Mutating a nanobody against the phosphocarrier protein HPr

The starting design is a nanobody (VHH) of 119 residues with no reliably predicted position on its target, the phosphocarrier protein HPr from Halobacteria. All structures and binding effects described here are computed by a structure prediction model, and none is measured in a laboratory.

Target sequence: MERTVTVVPEDGLHARPASKFVETANKFDADVQLGRADEDDLVPAASMLAVTGLGVGHDESVRLVAEGDDAEAALDALEDILSTPEAKQ

Starting design: QVQLVESGGGMVQPGGSLRLSCAASGFTFSEYSMSWVRRAPGKGPEWVSYINYNGRKILYADSVKGRFTISRDNAKNTLYLQMNSLKPEDTALYYCAREPSLDDFEFYWGQGTQVTVSS

Structure prediction before any mutation:
Amino acid sequence: MERTVTVVPEDGLHARPASKFVETANKFDADVQLGRADEDDLVPAASMLAVTGLGVGHDESVRLVAEGDDAEAALDALEDILSTPEAKQ
Amino acid sequence: QVQLVESGGGMVQPGGSLRLSCAASGFTFSEYSMSWVRRAPGKGPEWVSYINYNGRKILYADSVKGRFTISRDNAKNTLYLQMNSLKPEDTALYYCAREPSLDDFEFYWGQGTQVTVSS
């Protein structure tokens, strides 16, 4: 199951938005990976260092890939985090 | 204060093996997930492998799967990376890193240990 999401938080996938994203991904049983939308390489959502190492900024897009029984719920939660301004989270 | 000291790097020929160690102090090592990160010449940092606090969740970058093995010994406060079937592309400065948390965005890593793979 796959989605492409534009990152709305002003910090991009760094600092608090990245920490919230990773913590949320770890609440689900699904295996969640992500990568830059224009690249094939994926990293695990479980690692803060892997996520922040992508270097994704505000208004850039990511590809989310999830597998598992709760994959859709995981993607819904993660997309919500990425699509919501940091101040409303 | 958090200290991470990497060792075990060196120069090897392609196909060789090295075992990296990381001695941790200044925090409760057994409560933190850990990663290895590498920086190749002229490139930014690249995440390599992850192990959670109790060692039950282990992840690898696709480029190292099947060749590298991360492990930890919480009694010795030590993180390890066994690197087999080394390739020239693995040449980099390798850092041991403590995974940040929700309330602490600071990255902690050591000085790194150099791994050089060349004919």

Residues are numbered sequentially along each chain, without an antibody numbering scheme. Every mutation is in the binder, whose variable loops are CDR1, CDR2 and CDR3. Each round is built on and compared with the running best, initially the starting design.

1. What does Ala97→Asp do at the base of CDR3? It is predicted to weaken binding. Neither version settles on the target, so contacts cannot explain the result. One possibility is that a charged carboxylate is hard to accommodate in place of a small methyl group.

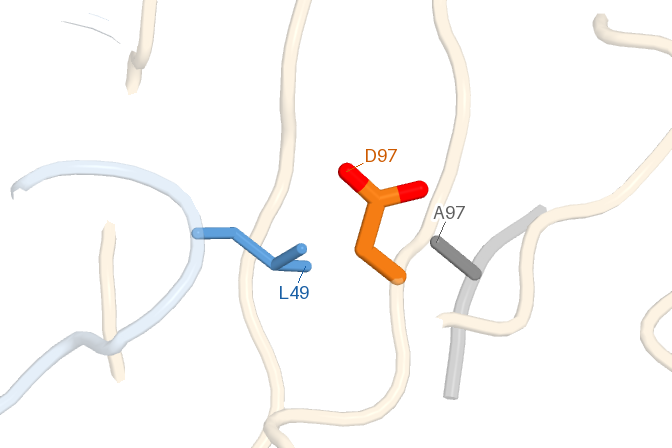
Ala97→Asp with target Leu49; in the close-ups, the old side chain is gray, the new one orange and target residues blue. Throughout, dashed lines are the polar contacts of just the one model drawn; only those that persist from model to model count as bonds in the text.

2. How does Glu99→Tyr in CDR3 fare? The variant scores below the starting design. An acidic side chain gives way to a bulky aromatic one, but the binder's placement is uncertain before and after, so no particular contact accounts for the decline.

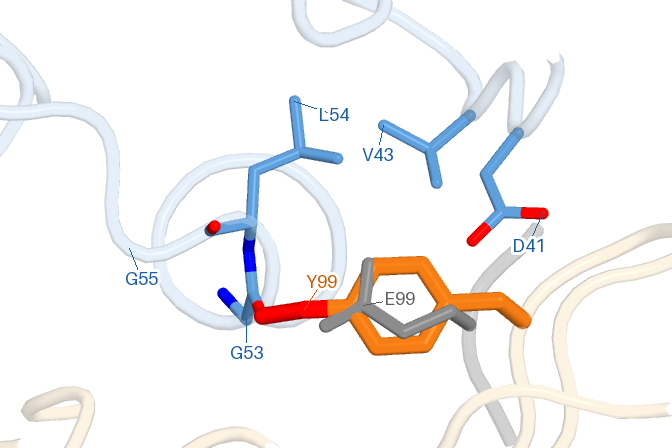
Glu99→Tyr with target Asp41, Val43 and Leu54, the old binder overlaid on the new pose.

3. What follows from Glu99→Met/Leu102→Tyr/Phe107→Gly, all in CDR3? This design is expected to be a weaker binder. The loop loses a charge, gains a ring at position 102 and loses one at 107, where glycine also loosens the backbone. No dependable pose emerges, and this round cannot separate the three effects.

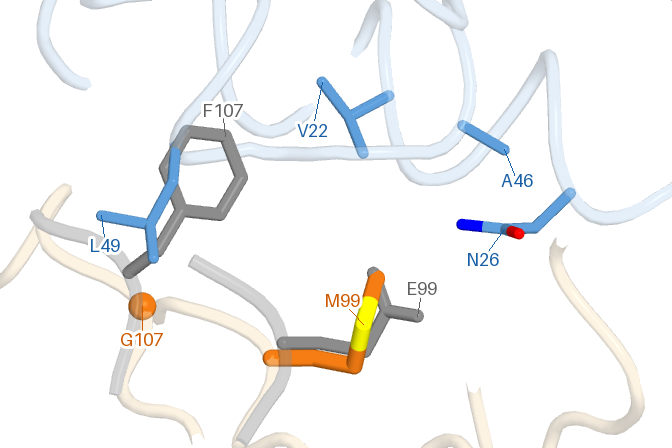
Glu99→Met/Phe107→Gly with target Val22, Asn26, Ala46 and Leu49, the old binder overlaid on the new pose.

4. Does Ser35→Arg in CDR1 help or hurt? It is predicted to weaken binding. A long, positive side chain may fit poorly where a small serine sits, although there are no trustworthy contacts against which to check that idea.

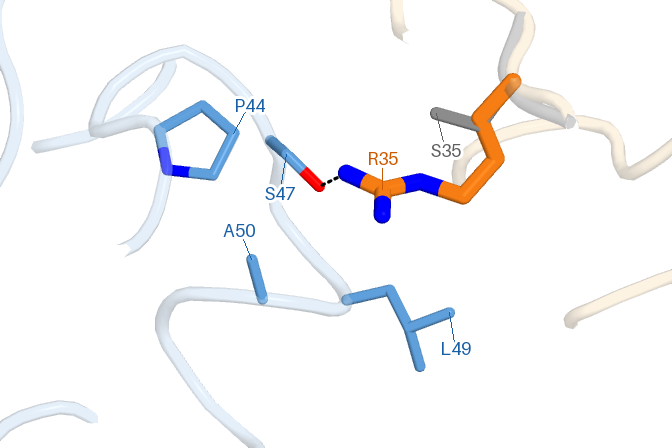
Ser35→Arg with target Pro44, Ser47, Leu49 and Ala50, the old binder overlaid on the new pose.

5. Where does Lys57→Arg/Ala97→Arg/Leu102→Tyr leave the design? It scores below the running best. CDR2 keeps its positive charge at position 57, while CDR3 gains a positive charge and an aromatic ring. The binding site remains unresolved, as does the share of each mutation in the loss.

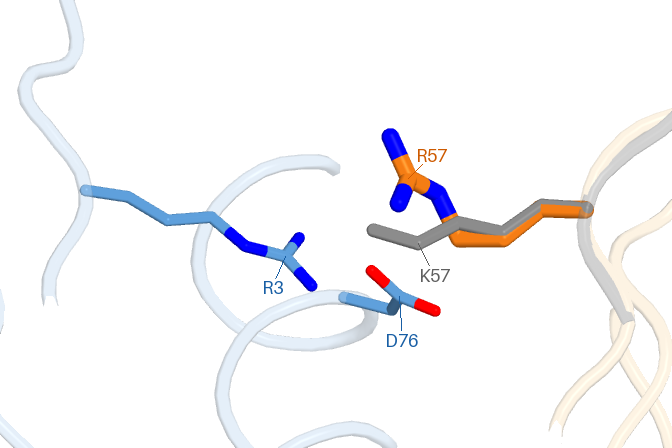
Lys57→Arg with target Arg3 and Asp76, the old binder overlaid on the new pose.

6. What is the effect of Lys57→Glu/Leu59→Ile/Ala97→Val? A weaker binder is expected. The mutations reverse a charge in CDR2, reshape a nearby hydrophobic side chain and add bulk at the base of CDR3. With the nanobody still unplaced, the interface offers no explanation.

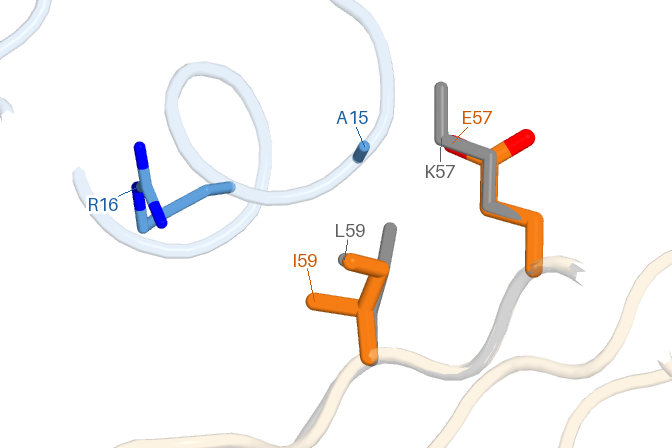
Lys57→Glu/Leu59→Ile with target Ala15 and Arg16, the old binder overlaid on the new pose.

7. How does Leu102→Glu in CDR3 compare with the running best? It scores about level and is not kept. Neither the hydrophobic nor the acidic version docks convincingly, so the tie says little about what this position would prefer within a formed interface.

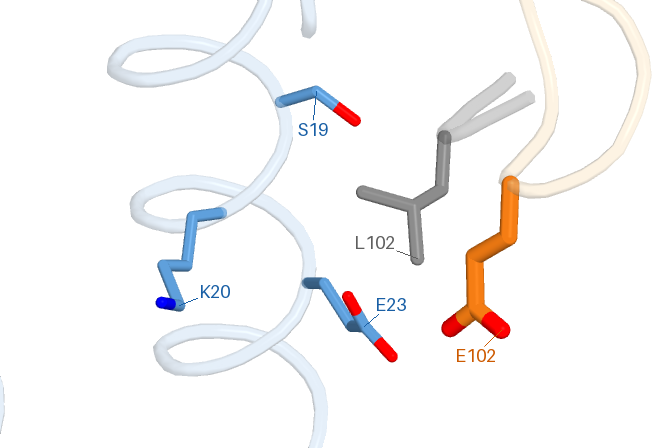
Leu102→Glu with target Ser19, Lys20 and Glu23.

8. What happens with Glu99→Met alone? It is predicted to weaken binding, again without a reliable pose. This isolates one mutation from round 3 and shows that it is unfavorable by itself. Methionine has roughly the reach of glutamate, which suggests that the carboxylate matters.

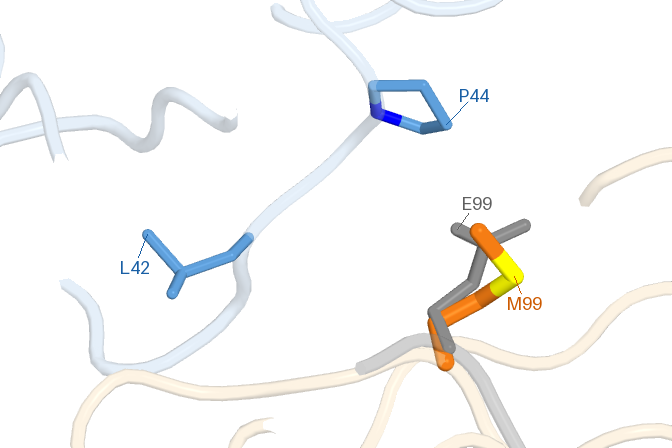
Glu99→Met with target Leu42 and Pro44, the old binder overlaid on the new pose.

9. How does the design respond to Glu99→Leu/Leu102→Lys/Phe105→Gln? It scores below the starting design, which remains the running best. CDR3 loses an acid and an aromatic ring and gains a positive charge. The result fits the earlier replacements of binder Glu99, but three simultaneous mutations and an uncertain placement leave the cause open.

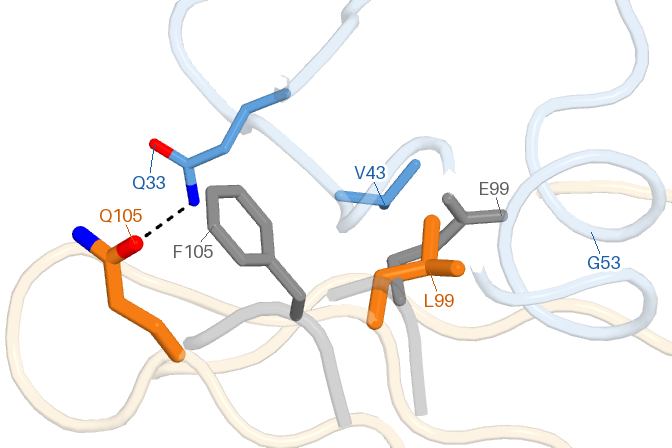
Glu99→Leu/Phe105→Gln with target Gln33, Val43 and Gly53, the old binder overlaid on the new pose.

10. What comes of Arg56→Ser/Leu59→Val in CDR2? The pair is predicted to strengthen binding, and this design becomes the running best. The nanobody now takes a defined position, with its Val59 resting against Pro44 in a target loop, while its Ser56 makes no lasting contact with HPr. A compact hydrophobic valine plausibly suits the proline ring, but removing the long, charged arginine could matter as much.

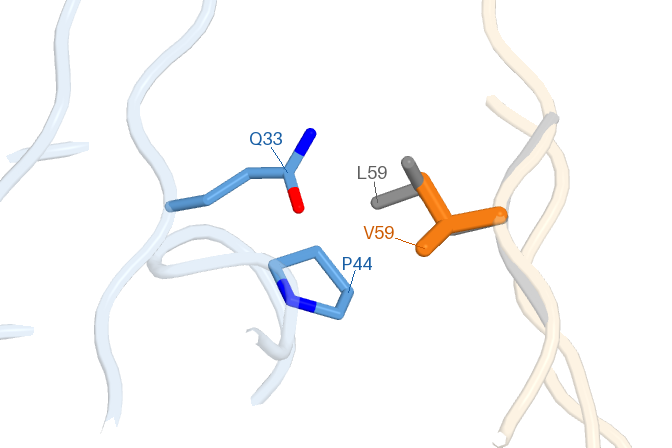
Leu59→Val with target Gln33 and Pro44, the old binder overlaid on the new pose.

11. Which way does Lys57→Val/Pro100→Ile/Phe105→Met move the design? It is expected to be a far stronger binder, and all three mutations are carried forward. In CDR2, Val57 still lies against target Asp31 but gives up the salt bridge that lysine makes there. In CDR3, Pro100 touches target Met48, whereas Ile100 meets Val22 on a target helix, and position 105 shifts from target Ser19 to Glu23. A better hydrophobic fit along that helix may outweigh the lost charge pairing, though no single mutation can be credited.

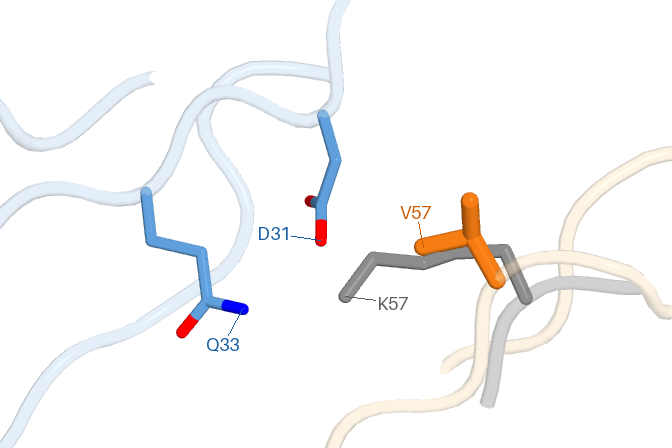
Lys57→Val with target Asp31 and Gln33.

12. What does Val57→Arg/Leu102→His/Met105→Lys do? It scores below the running best. Binder Arg57 keeps the contact with target Asp31 and adds a salt bridge, and binder Lys105 does the same with target Glu23. Binder His102 sits against target Lys27, as leucine does. The contacts alone do not explain the decline. Exposed salt bridges may fail to repay the cost of drawing charges away from water, or histidine may pack less well than leucine.

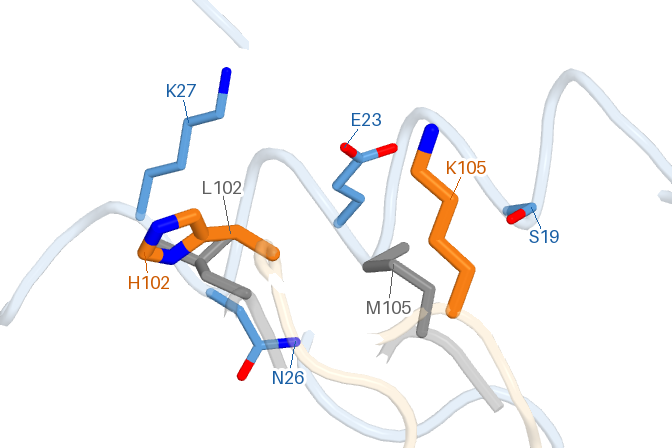
Leu102→His/Met105→Lys with target Ser19, Glu23, Asn26 and Lys27.

13. How does Val59→Thr/Glu99→Asn/Leu102→Arg fare? It is predicted to weaken binding greatly, and the defined pose is lost. In the running best, Val59 rests on target Gln33 and Pro44, and Leu102 on target Lys27. Binder Glu99 lies against target Ser47 and hydrogen-bonds to it and to the backbone of target Met48. Asparagine may be too short for those bonds, threonine adds polarity to a packing site, and arginine could repel the target's lysine. Any of these might contribute.

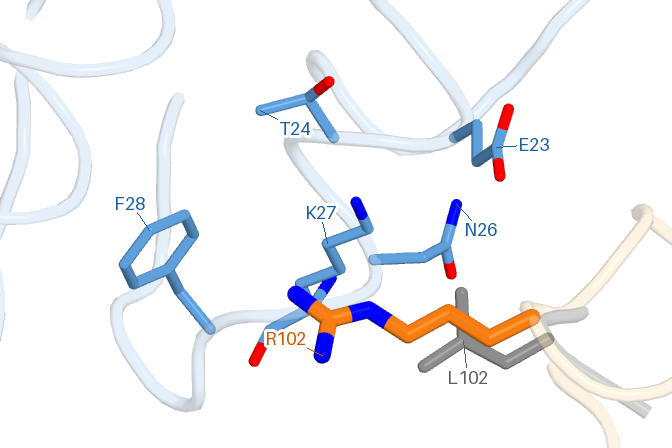
Leu102→Arg with target Glu23, Asn26 and Lys27, the variant overlaid on the earlier design's pose.

14. What results from Val57→Arg/Glu99→Val/Met105→Asn? The variant scores far below the running best and can no longer be placed reliably. Valine's side chain cannot reproduce the hydrogen bonds from binder Glu99 to target Ser47 and Met48, a plausible cause. However, the side chains that meet target Asp31 and Glu23 also turn from hydrophobic to charged or polar, so the loss cannot be assigned to position 99 alone.

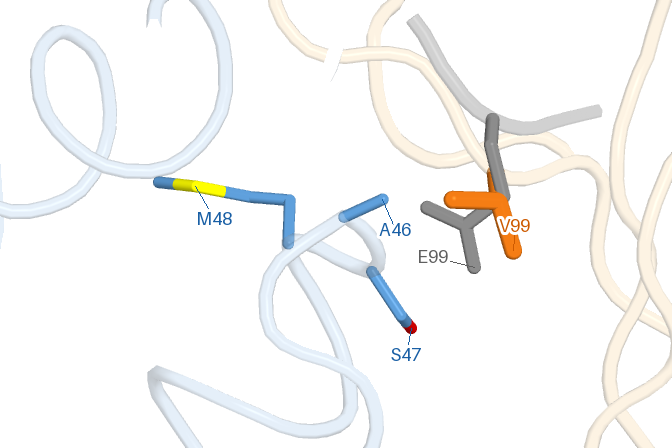
Glu99→Val with target Ala46, Ser47 and Met48.

15. Does Leu102→Tyr on its own help or hurt? The design is expected to be a weaker binder. Tyrosine touches target Lys27 just as leucine does, and binder Met105 even gains a contact with target Ser19, so no missing contact explains the result. Leucine may simply match the hydrocarbon stem of the lysine better than a larger, rigid ring does.

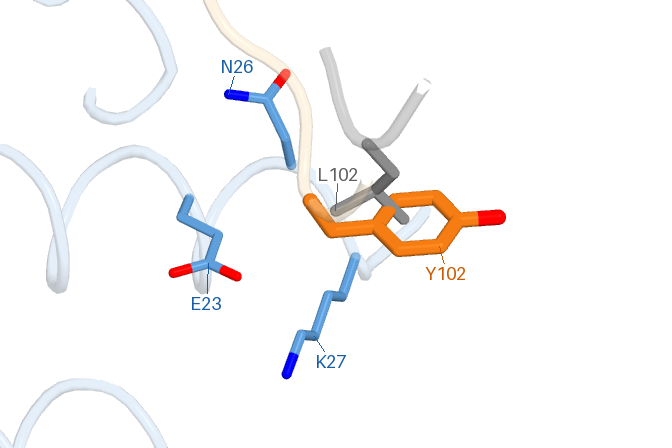
Leu102→Tyr with target Glu23, Asn26 and Lys27.

16. What is the effect of Ser33→His in CDR1? It is predicted to strengthen binding greatly and joins the running best. Serine has no consistent contact with the target, while histidine forms a hydrogen bond to Asn26 on a target helix. As the only mutation in the round, it earns the credit. The likely reason is that its longer, polar side chain spans a gap that serine cannot.

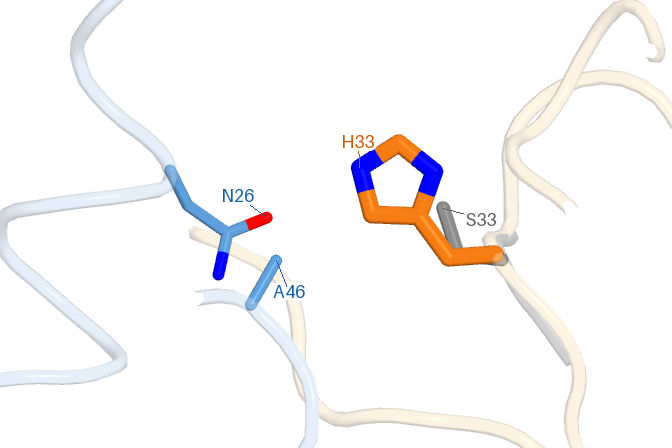
Ser33→His with target Asn26 and Ala46.

17. Where does Val57→Asp/Val59→Asn/Glu99→Gln leave the design? It is expected to be a far weaker binder, and its position on HPr becomes uncertain. Aspartate would bring a like charge to target Asp31, and asparagine replaces the hydrophobic surface that meets target Gln33 and Pro44. Glutamine keeps glutamate's length but lacks its charge, and may accept hydrogen bonds from target Ser47 and the Met48 backbone less well. The round does not distinguish among these explanations.

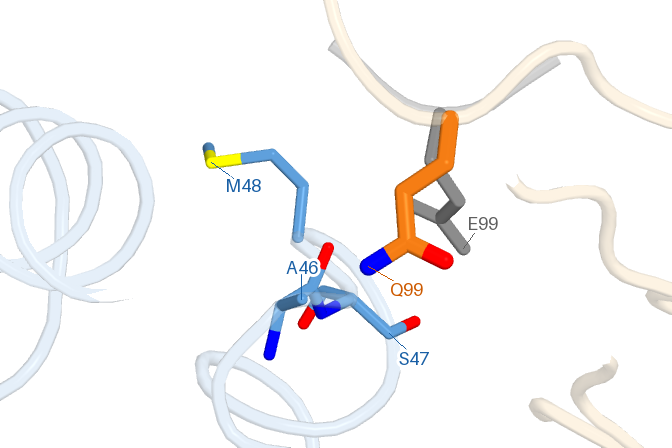
Glu99→Gln with target Ala46, Ser47 and Met48, the variant overlaid on the earlier design's pose.

The best design overall comes from round 16 and carries Ser33→His/Arg56→Ser/Lys57→Val/Leu59→Val/Pro100→Ile/Phe105→Met. It is expected to be a far stronger binder than the starting design, and its interface is predicted with confidence.

Final design: QVQLVESGGGMVQPGGSLRLSCAASGFTFSEYHMSWVRRAPGKGPEWVSYINYNGSVIVYADSVKGRFTISRDNAKNTLYLQMNSLKPEDTALYYCAREISLDDMEFYWGQGTQVTVSS

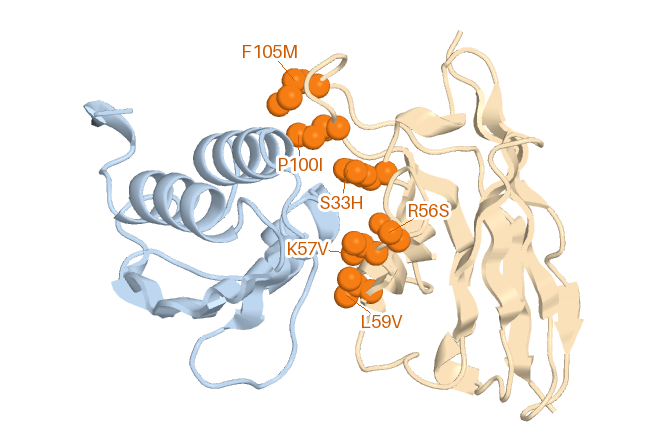
The whole final complex, with the target pale blue, the binder pale orange and side chains that differ from the start as orange spheres.

What does this target want from a binder? The predictions favor a broad hydrophobic surface combined with well-placed hydrogen bonds. Target Leu49 is surrounded by the binder's framework residues Val37, Pro45, Trp47 and Trp109, together with Phe107 of CDR3. Binder Trp47 also covers target Val43, Pro44 and Ala50, and binder Tyr50 meets target Pro44, Ala46 and Ser47. These roles rest on the modelled structure, since none of these binder residues is mutated alone.

For polar contacts, the predictions favor histidine at binder position 33, reaching target Asn26, and glutamate at 99, engaging target Ser47 and the Met48 backbone. Around them they favor nonpolar side chains without rings: Val57 against target Asp31, Val59 against target Gln33 and Pro44, Ile100 against target Val22 and Met48, Leu102 against target Asn26 and Lys27, and Met105 against target Glu23. The support for positions 57, 59, 100 and 105 comes from combined mutations.

The predictions argue against replacing binder Glu99, since every variant that does so scores below its running best. They also disfavor tyrosine at binder position 102 and, in the starting design, aspartate at 97 or arginine at 35. Nor do they support adding charges merely to match the target's acidic residues, because the variant that gains salt bridges to target Asp31 and Glu23 is still expected to be a weaker binder.